Scientist: The target is a BsuPI domain-containing intracellular proteinase inhibitor from Verrucomicrobiota, or possibly one domain of it: MQRLLKHAHMKIRTALVLALFVTSSALAQSPSPARSFFSRILHPFGRSSHKAPKYHDSRLRGLLLELEVPGGAVRLSEVRQLHVKARLVNLGAYPVSLDFPTSQRIDIQLLNANGQVLNRWSENRAFGEEQGTLLVNPHEQILYDETIATRELQPAKVYTVEVFYPKYPELRARQKFMTAP

The starting design is a 64-residue minibinder: MEEPVSLRDPNGAEIRGGDPDDYEDPEWLRQWLAKLEQYRDSQPEAYRLYAGRIEAALARREAA

Predicted complex (target, then binder):
């Protein structure tokens, strides 16, 4: 089928068009659909830092954990579960291997202005006892899209959401957000 | 609309690789391929798709 379409391309009275259509070359720079499978970017994150933090735990070298929450004030009458998106990416040159004693990887918590934990994502979840390894190759991303209940929040306040790896406590990110009046 | 086949770790997190052609060292691609083996039985469609892309990238580099 496609081979027949390739032969039909000769329809153009060749001699005329050959040297002239540089513009078709520029337009032929169409997107690369086949390559986009791995590089398809469905990032809810804005421009992220391009630098991994310095960690005391050298096993974490090259890793960056990023966090995204809704950009506007959160209206508690409409939002009973806060969407929390997190991305762990390896910006380093070498694979990073992290070991875990259970199936749990991350935890999420909501903090008030005084730093008190109001809600913890893991408290209502069961995790299996199977040990595991998270291998993060260079350029690889581990994406989380989770929800955490807002029942402890009050209107017109500033709160902090924090995502972290309990087994590797230096892997954490936090973001302030506000609740609507 | 409908997401392409996504690879997920046992906790439900989505794993998204970079473009295999952007990896400088083919040994990293082989390590990635070895990592994918843990998903062969649980996510066979995602495994075949990701592994196939990596194997093609390795083949292109060895032919050069």
């Amino acid at each position: 089928m496609q081979r027949l379409l390739k032969h039909a391309h000769m329809k153009i009275r060749t001699a005329l068009v050959l040297a002239l259509f540089v513009t078709s070359s520029a337009l032929a720079q169409s997107p690369s659909p086949a390559r986009s499978f791995f590089s398809r970017i469905l990032h809810p994150f804005g421009r992220s830092s391009h630098k991994a933090p310095k960690y005391h735990d050298s096993r974490l070298r090259g890793l960056l954990l990023e966090l995204e929450v809704p950009g506007g004030a959160v209206r508690l009458s409409e939002v009973r579960q806060l969407h929390v998106k997190a991305r762990l990416v390896n910006l380093g040159a070498y694979p990073v291997s992290l070991d875990f004693p259970t199936s749990q990887r991350i935890d999420i918590q909501l903090l008030n202005a005084n730093g008190q934990v109001l809600n913890r994502w893991s408290e209502n979840r069961a995790f299996g006892e199977e040990q595991g390894t998270l291998l993060v190759n260079p350029h690889e991303q581990i994406l989380y899209d989770e929800t955490i209940a807002t029942r402890e929040l009050q209107p017109a306040k500033v709160y902090t959401v924090e995502v972290f790896y309990p087994k590797y406590p230096e892997l954490r990110a936090r973001q302030k957000f506000m609740t609507a009046p | 609309m409908e997401e392409p086949v996504s690879l997920r770790d046992p906790n439900g997190a989505e794993i998204r690789g970079g473009d295999p052609d952007d990896y400088e060292d083919p040994e990293w691609l082989r390590q990635w391929l070895a990592k994918l083996e843990q998903y062969r039985d649980s996510q066979p469609e995602a495994y075949r798709l990701y592994a196939g892309r990596i194997e093609a990238a390795l083949a292109r580099r060895e032919a050069a």

Where does it sit?

Colleague: A binder strand, Glu14 to Arg16, pairs with the backbone of target Gln141 and Leu143. In the preceding loop, Asn11 reaches target Ser103 and Arg105. A binder helix lays Trp28, Trp32 and Lys35 against target Pro95, Asn137 and Leu135, respectively. Every structure and outcome here is a computed prediction, not a laboratory measurement.

Scientist: Does the binder mutation Lys35Tyr bring stronger binding than the starting design has?

Colleague: Yes, predicted binding is far stronger. Lysine touches only target Leu135, whereas tyrosine spans Thr133, Leu134 and Leu135, probably giving this largely nonpolar patch a better partner. The binder also shifts, bringing its Gln31 against target Leu135 and letting its Asn11 hydrogen-bond to the backbone of target Arg105 and Ile106. This mutant becomes the baseline, the design we build on and compare with.

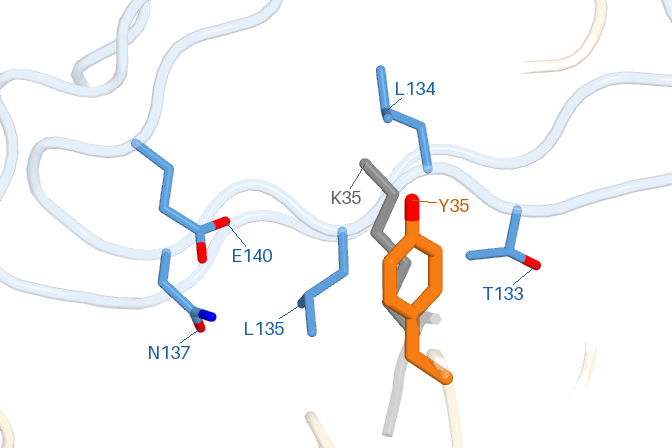
Lys35Tyr near target Thr133, Leu134 and Leu135, with the old side chain gray, the new one orange and target residues blue. Dashes in these pictures mark polar contacts in a single prediction; a bond that most other predictions lack is treated as absent in the text.

Scientist: With Asn11His, would you call the result a stronger or weaker binder?

Colleague: Weaker, as modelled. Asparagine hydrogen-bonds to the backbone of target Ser103, Arg105 and Ile106 while nestling against Gln104, Arg105 and Trp121. Histidine reaches only Ser103, and the shifted binder loses contacts from its Asp9 and Pro10. The ring apparently cannot stand in for the compact amide.

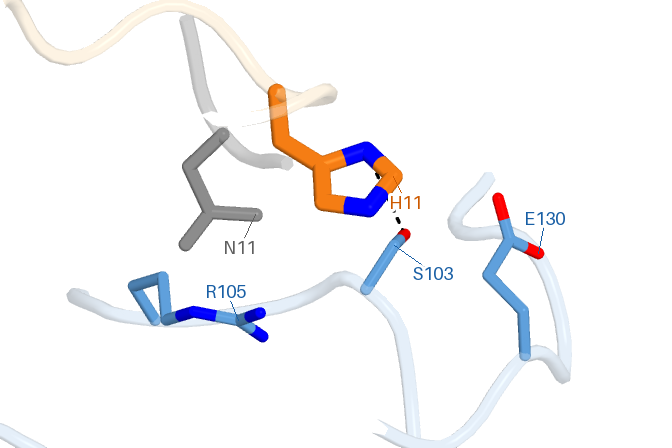
Asn11His near target Ser103, Arg105 and Glu130, with the old binder laid onto the new pose.

Scientist: Is binding preserved, improved or reduced following Ala13Val?

Colleague: Greatly reduced, in the prediction. Alanine rests against target Tyr144, and with valine the binder finds no reliable placement. A branched side chain may be too bulky so close to that ring.

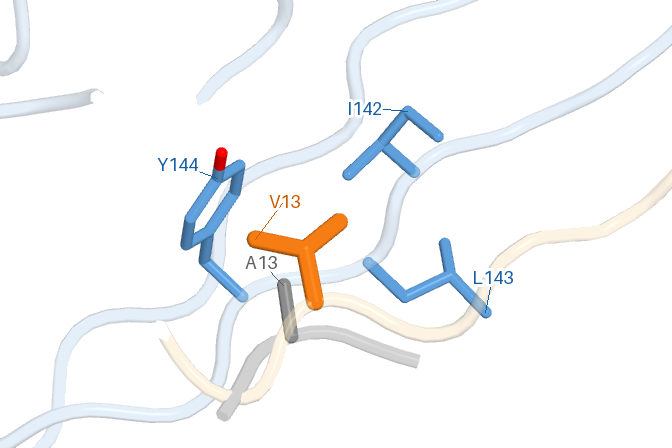
Ala13Val laid onto the earlier pose, near target Ile142, Leu143 and Tyr144.

Scientist: Does Asn11Tyr leave binding intact?

Colleague: No, it impairs predicted binding. Tyrosine touches target Ser103 and hydrogen-bonds to Glu130, but gives up asparagine's bonds to the target backbone. As the pose moves, binder Pro10 loses its contacts, and binder Asp9 trades a hydrogen bond with target Tyr144 for a salt bridge with Arg105. The gains seem not to repay the losses.

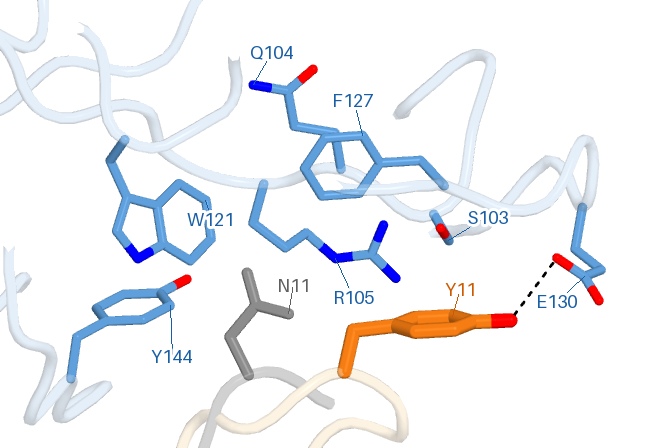
Asn11Tyr among target Ser103, Arg105, Trp121 and Glu130.

Scientist: What is your best estimate for Asn11Leu: does it strengthen, weaken or preserve binding?

Colleague: It weakens binding, by this computed estimate. Leucine fits against target Gln104, Arg105, Trp121, Phe127 and Tyr144, yet its side chain cannot form hydrogen bonds. That suggests satisfying the target loop's backbone matters more than covering the nearby aromatic rings. Asn11 stays.

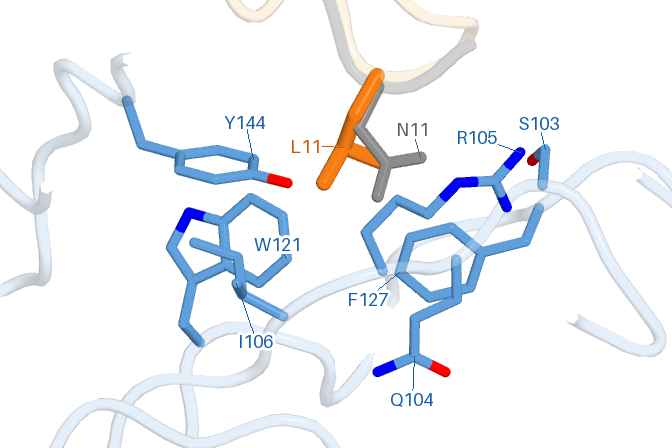
Asn11Leu near target Arg105, Trp121, Phe127 and Tyr144, with the old binder laid onto the new pose.

Scientist: Is the Glu14His mutant going to bind worse?

Colleague: Yes, it is expected to. Both residues make the same backbone hydrogen bond with target Leu143. The pose shifts, but the contacts do not explain the decline.

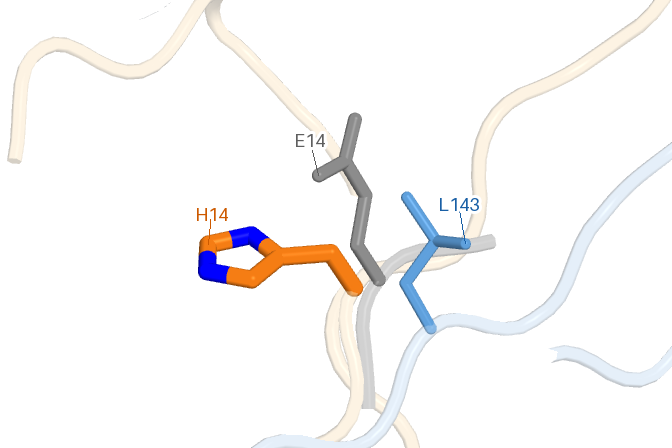
Glu14His beside target Leu143.

Scientist: Does Ile15Glu give stronger binding than the baseline?

Colleague: No, predicted binding weakens sharply. Isoleucine lies against target Ile142, a hydrophobic pairing between neighboring strands, while the mutant has no dependable pose. Glutamate would plausibly put a charge where shedding water is costly, and it is also less inclined to form a strand.

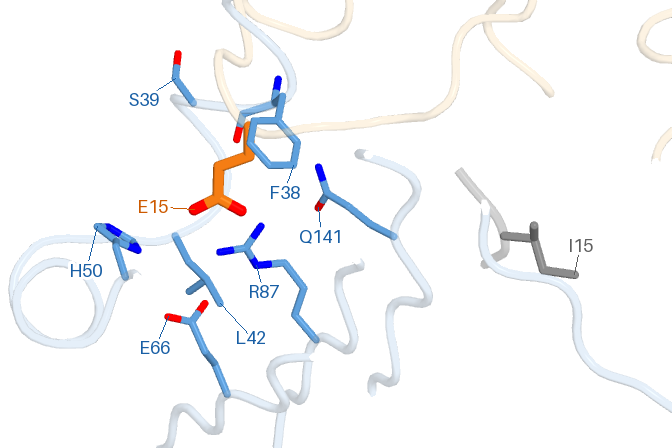
Ile15Glu laid onto the earlier pose, with target residues including Phe38, Leu42 and Gln141.

Scientist: Would Trp32His make a stronger or weaker binder?

Colleague: A much weaker one, according to the prediction. Like tryptophan, histidine touches target Leu135, and it adds hydrogen bonds to Asn137 and Glu140. However, the binder moves, and its Tyr23 loses a hydrogen bond to the backbone of target Pro138. The larger ring may help seat the helix in a way extra polar contacts cannot.

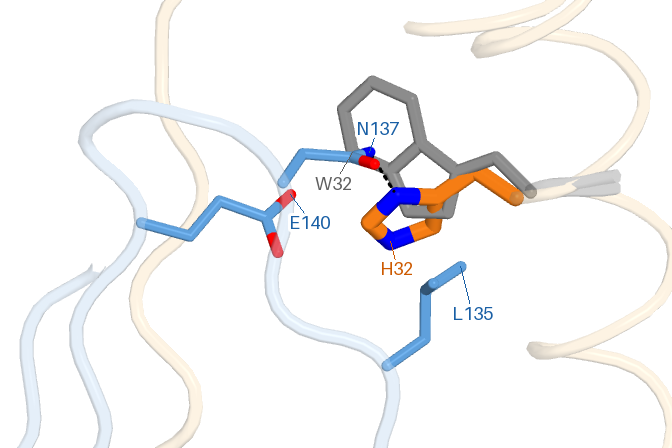
Trp32His beside target Leu135, Asn137 and Glu140.

Scientist: After Asn11Asp, is binding preserved, improved or reduced?

Colleague: Predicted binding is severely reduced, and no credible complex emerges. Aspartate has nearly asparagine's shape, but it is charged and lacks the amide's hydrogen-bond donor. Together with histidine, tyrosine and leucine, it suggests that the backbone around target Ser103 needs a small, neutral group that both donates and accepts.

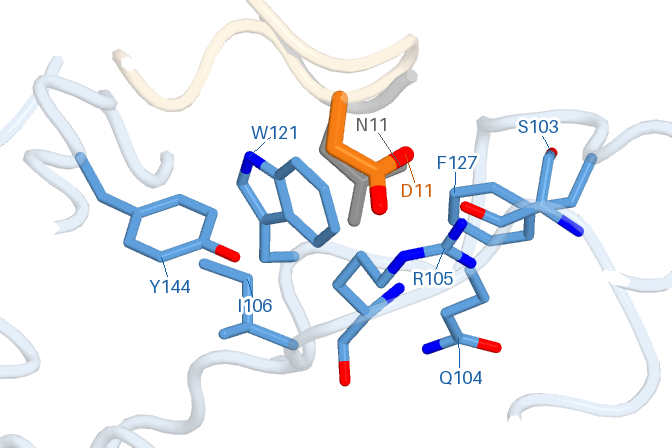
Asn11Asp laid onto the earlier pose, near target Ser103, Arg105 and Ile106.

Scientist: Does binding survive Gln31His intact?

Colleague: No, modelled binding is badly impaired. Either side chain touches target Leu135, and the shifted pose even brings binder Trp32 against target Asn137. These contacts leave so large a loss unexplained.

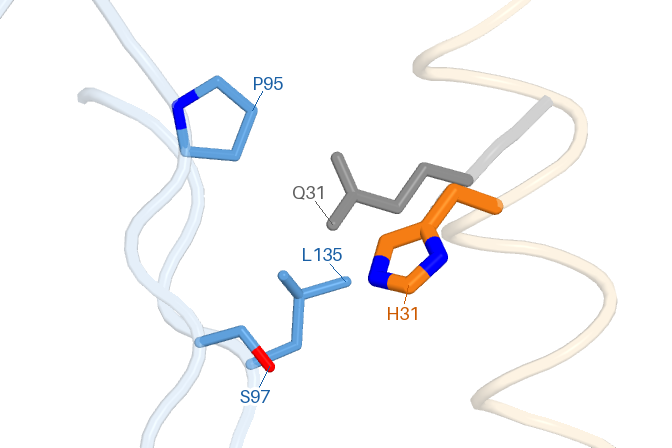
Gln31His near target Pro95, Ser97 and Leu135.

Scientist: Would you estimate that Tyr35Val strengthens, weakens or preserves binding?

Colleague: It roughly preserves it, by this prediction. Valine keeps tyrosine's contacts with target Thr133 and Leu135 but misses Leu134, while a shift brings binder Arg16 against target Gln141. An aromatic ring thus seems optional if the side chain offers nonpolar surface. With no clear gain, the baseline keeps tyrosine.

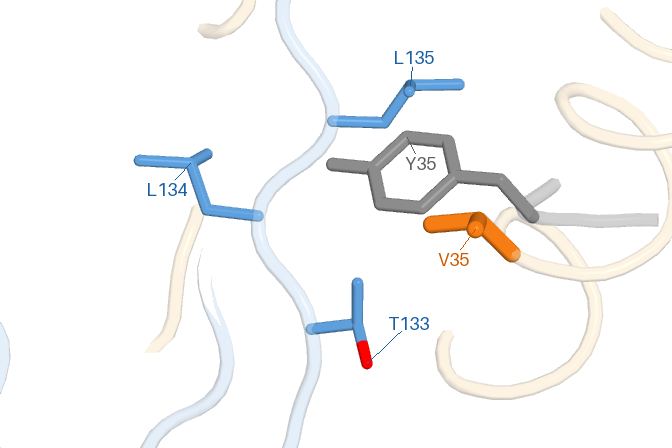
Tyr35Val beside target Thr133, Leu134 and Leu135.

Scientist: Will the Glu14Arg mutant bind worse?

Colleague: No, about equally, as computed. The pose shifts, but the backbone hydrogen bond to target Leu143 persists. Since reversing the charge changes little, charge is probably not decisive here. The baseline is unchanged.

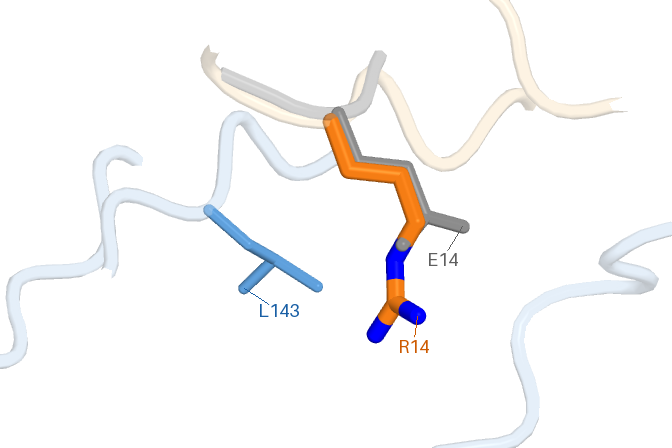
Glu14Arg beside target Leu143, with the old binder laid onto the new pose.

Scientist: Does Arg16Phe bring about stronger binding?

Colleague: No, binding is predicted to be far weaker. Arginine pairs its backbone with target Gln141 and leans on Leu143, whereas the mutant cannot be placed with confidence. Phenylalanine could in principle make the same backbone bond, so the trouble may be its rigid ring or the lost charge.

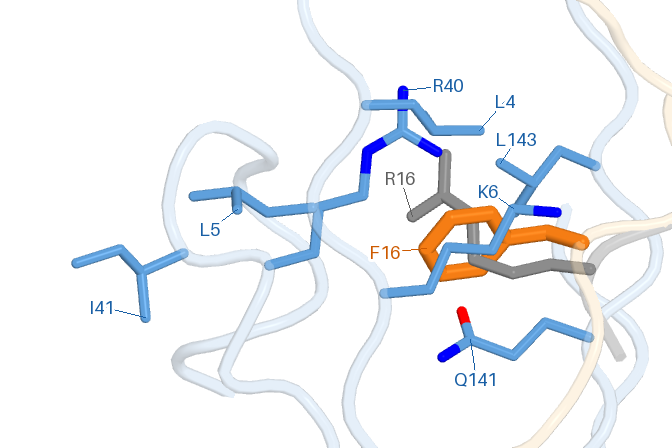
Arg16Phe with target residues including Gln141 and Leu143.

Scientist: If Trp28Phe is made, is the binder stronger or weaker?

Colleague: Far weaker, in the prediction, with no trustworthy pose. Tryptophan covers target Tyr94 and Pro95. Proline often sits well on a broad aromatic face, and phenylalanine may be too small to span this loop.

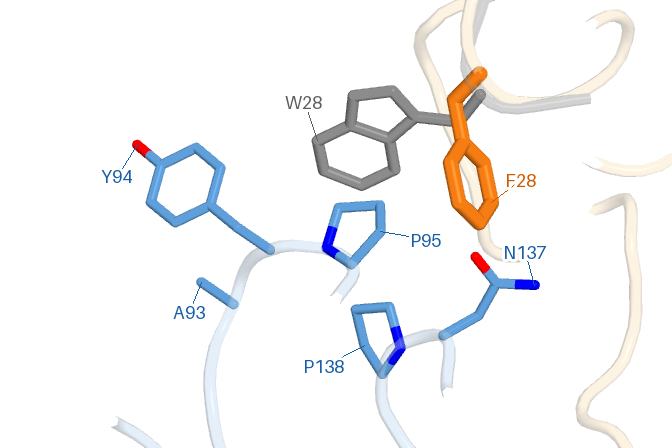
Trp28Phe laid onto the earlier pose, near target Tyr94, Pro95 and Pro138.

Scientist: Is binding preserved, improved or reduced with Glu14Leu?

Colleague: Improved, as modelled. Leucine keeps the backbone hydrogen bond to target Leu143 and also presses against that residue, which the baseline's glutamate, histidine and arginine all fail to do. This hydrophobic contact probably reinforces the strand pairing. The pose also shifts, settling binder Arg16 against target Gln141. Leu14 joins Tyr35 in the new baseline.

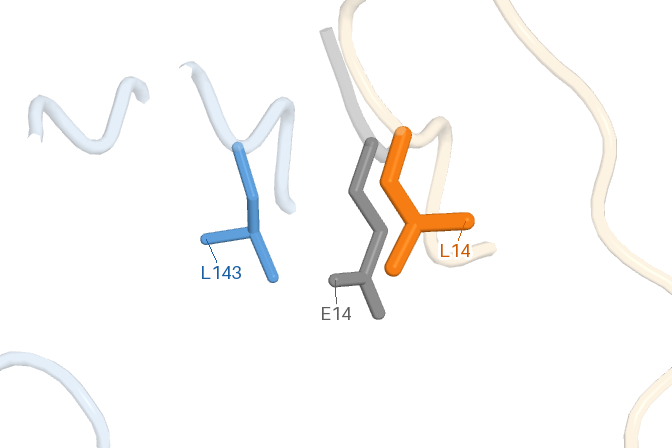
Glu14Leu beside target Leu143.

Scientist: Does Tyr35Arg leave binding intact?

Colleague: No, it greatly impairs predicted binding. Tyrosine covers target Thr133 through Leu135, and with arginine no convincing pose remains. As lysine also fares poorly and valine matches tyrosine, this patch appears to prefer nonpolar surface to a long, positively charged side chain.

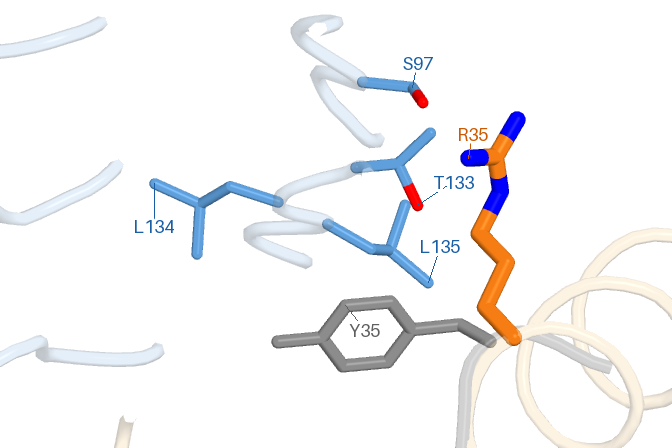
Tyr35Arg laid onto the earlier pose, near target Thr133, Leu134 and Leu135.

Scientist: Which design comes out best overall?

Colleague: The one carrying Lys35Tyr and Glu14Leu. It has a confidently modelled interface and is predicted to bind far better than the start. Its sequence is: MEEPVSLRDPNGALIRGGDPDDYEDPEWLRQWLAYLEQYRDSQPEAYRLYAGRIEAALARREAA

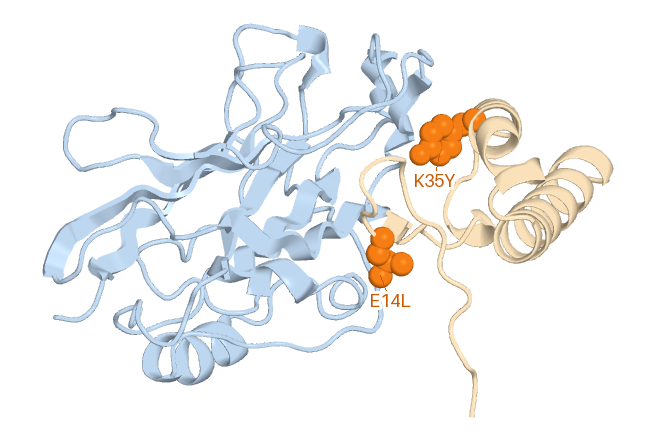
The final complex, with the target pale blue, the binder pale orange and the Glu14Leu and Lys35Tyr side chains as orange spheres.

Scientist: So what does this target want from a binder?

Colleague: The predictions favor a strand paired with target Gln141 and Leu143, with binder Leu14 and Ile15 supplying hydrophobic contact and Arg16 retained. In the binder's preceding loop, they favor asparagine at 11, bonding to the backbone of target Ser103, Arg105 and Ile106, and a small alanine at 13 against target Tyr144. On the binder's helix, they favor Trp28 over target Tyr94 and Pro95, with Gln31, Trp32 and either tyrosine or valine at 35 gathered around target Leu135.

They disfavor negative charge at binder positions 11 and 15, positive charge at 35, added bulk at 11 and 13, smaller rings at 28 and 32, phenylalanine at 16, and histidine at 14 or 31. Several of these preferences rest on a single mutant. New contacts alone are a poor guide: the predicted gains come from adding nonpolar contact along the target's strands while keeping the hydrogen bonds to its backbone.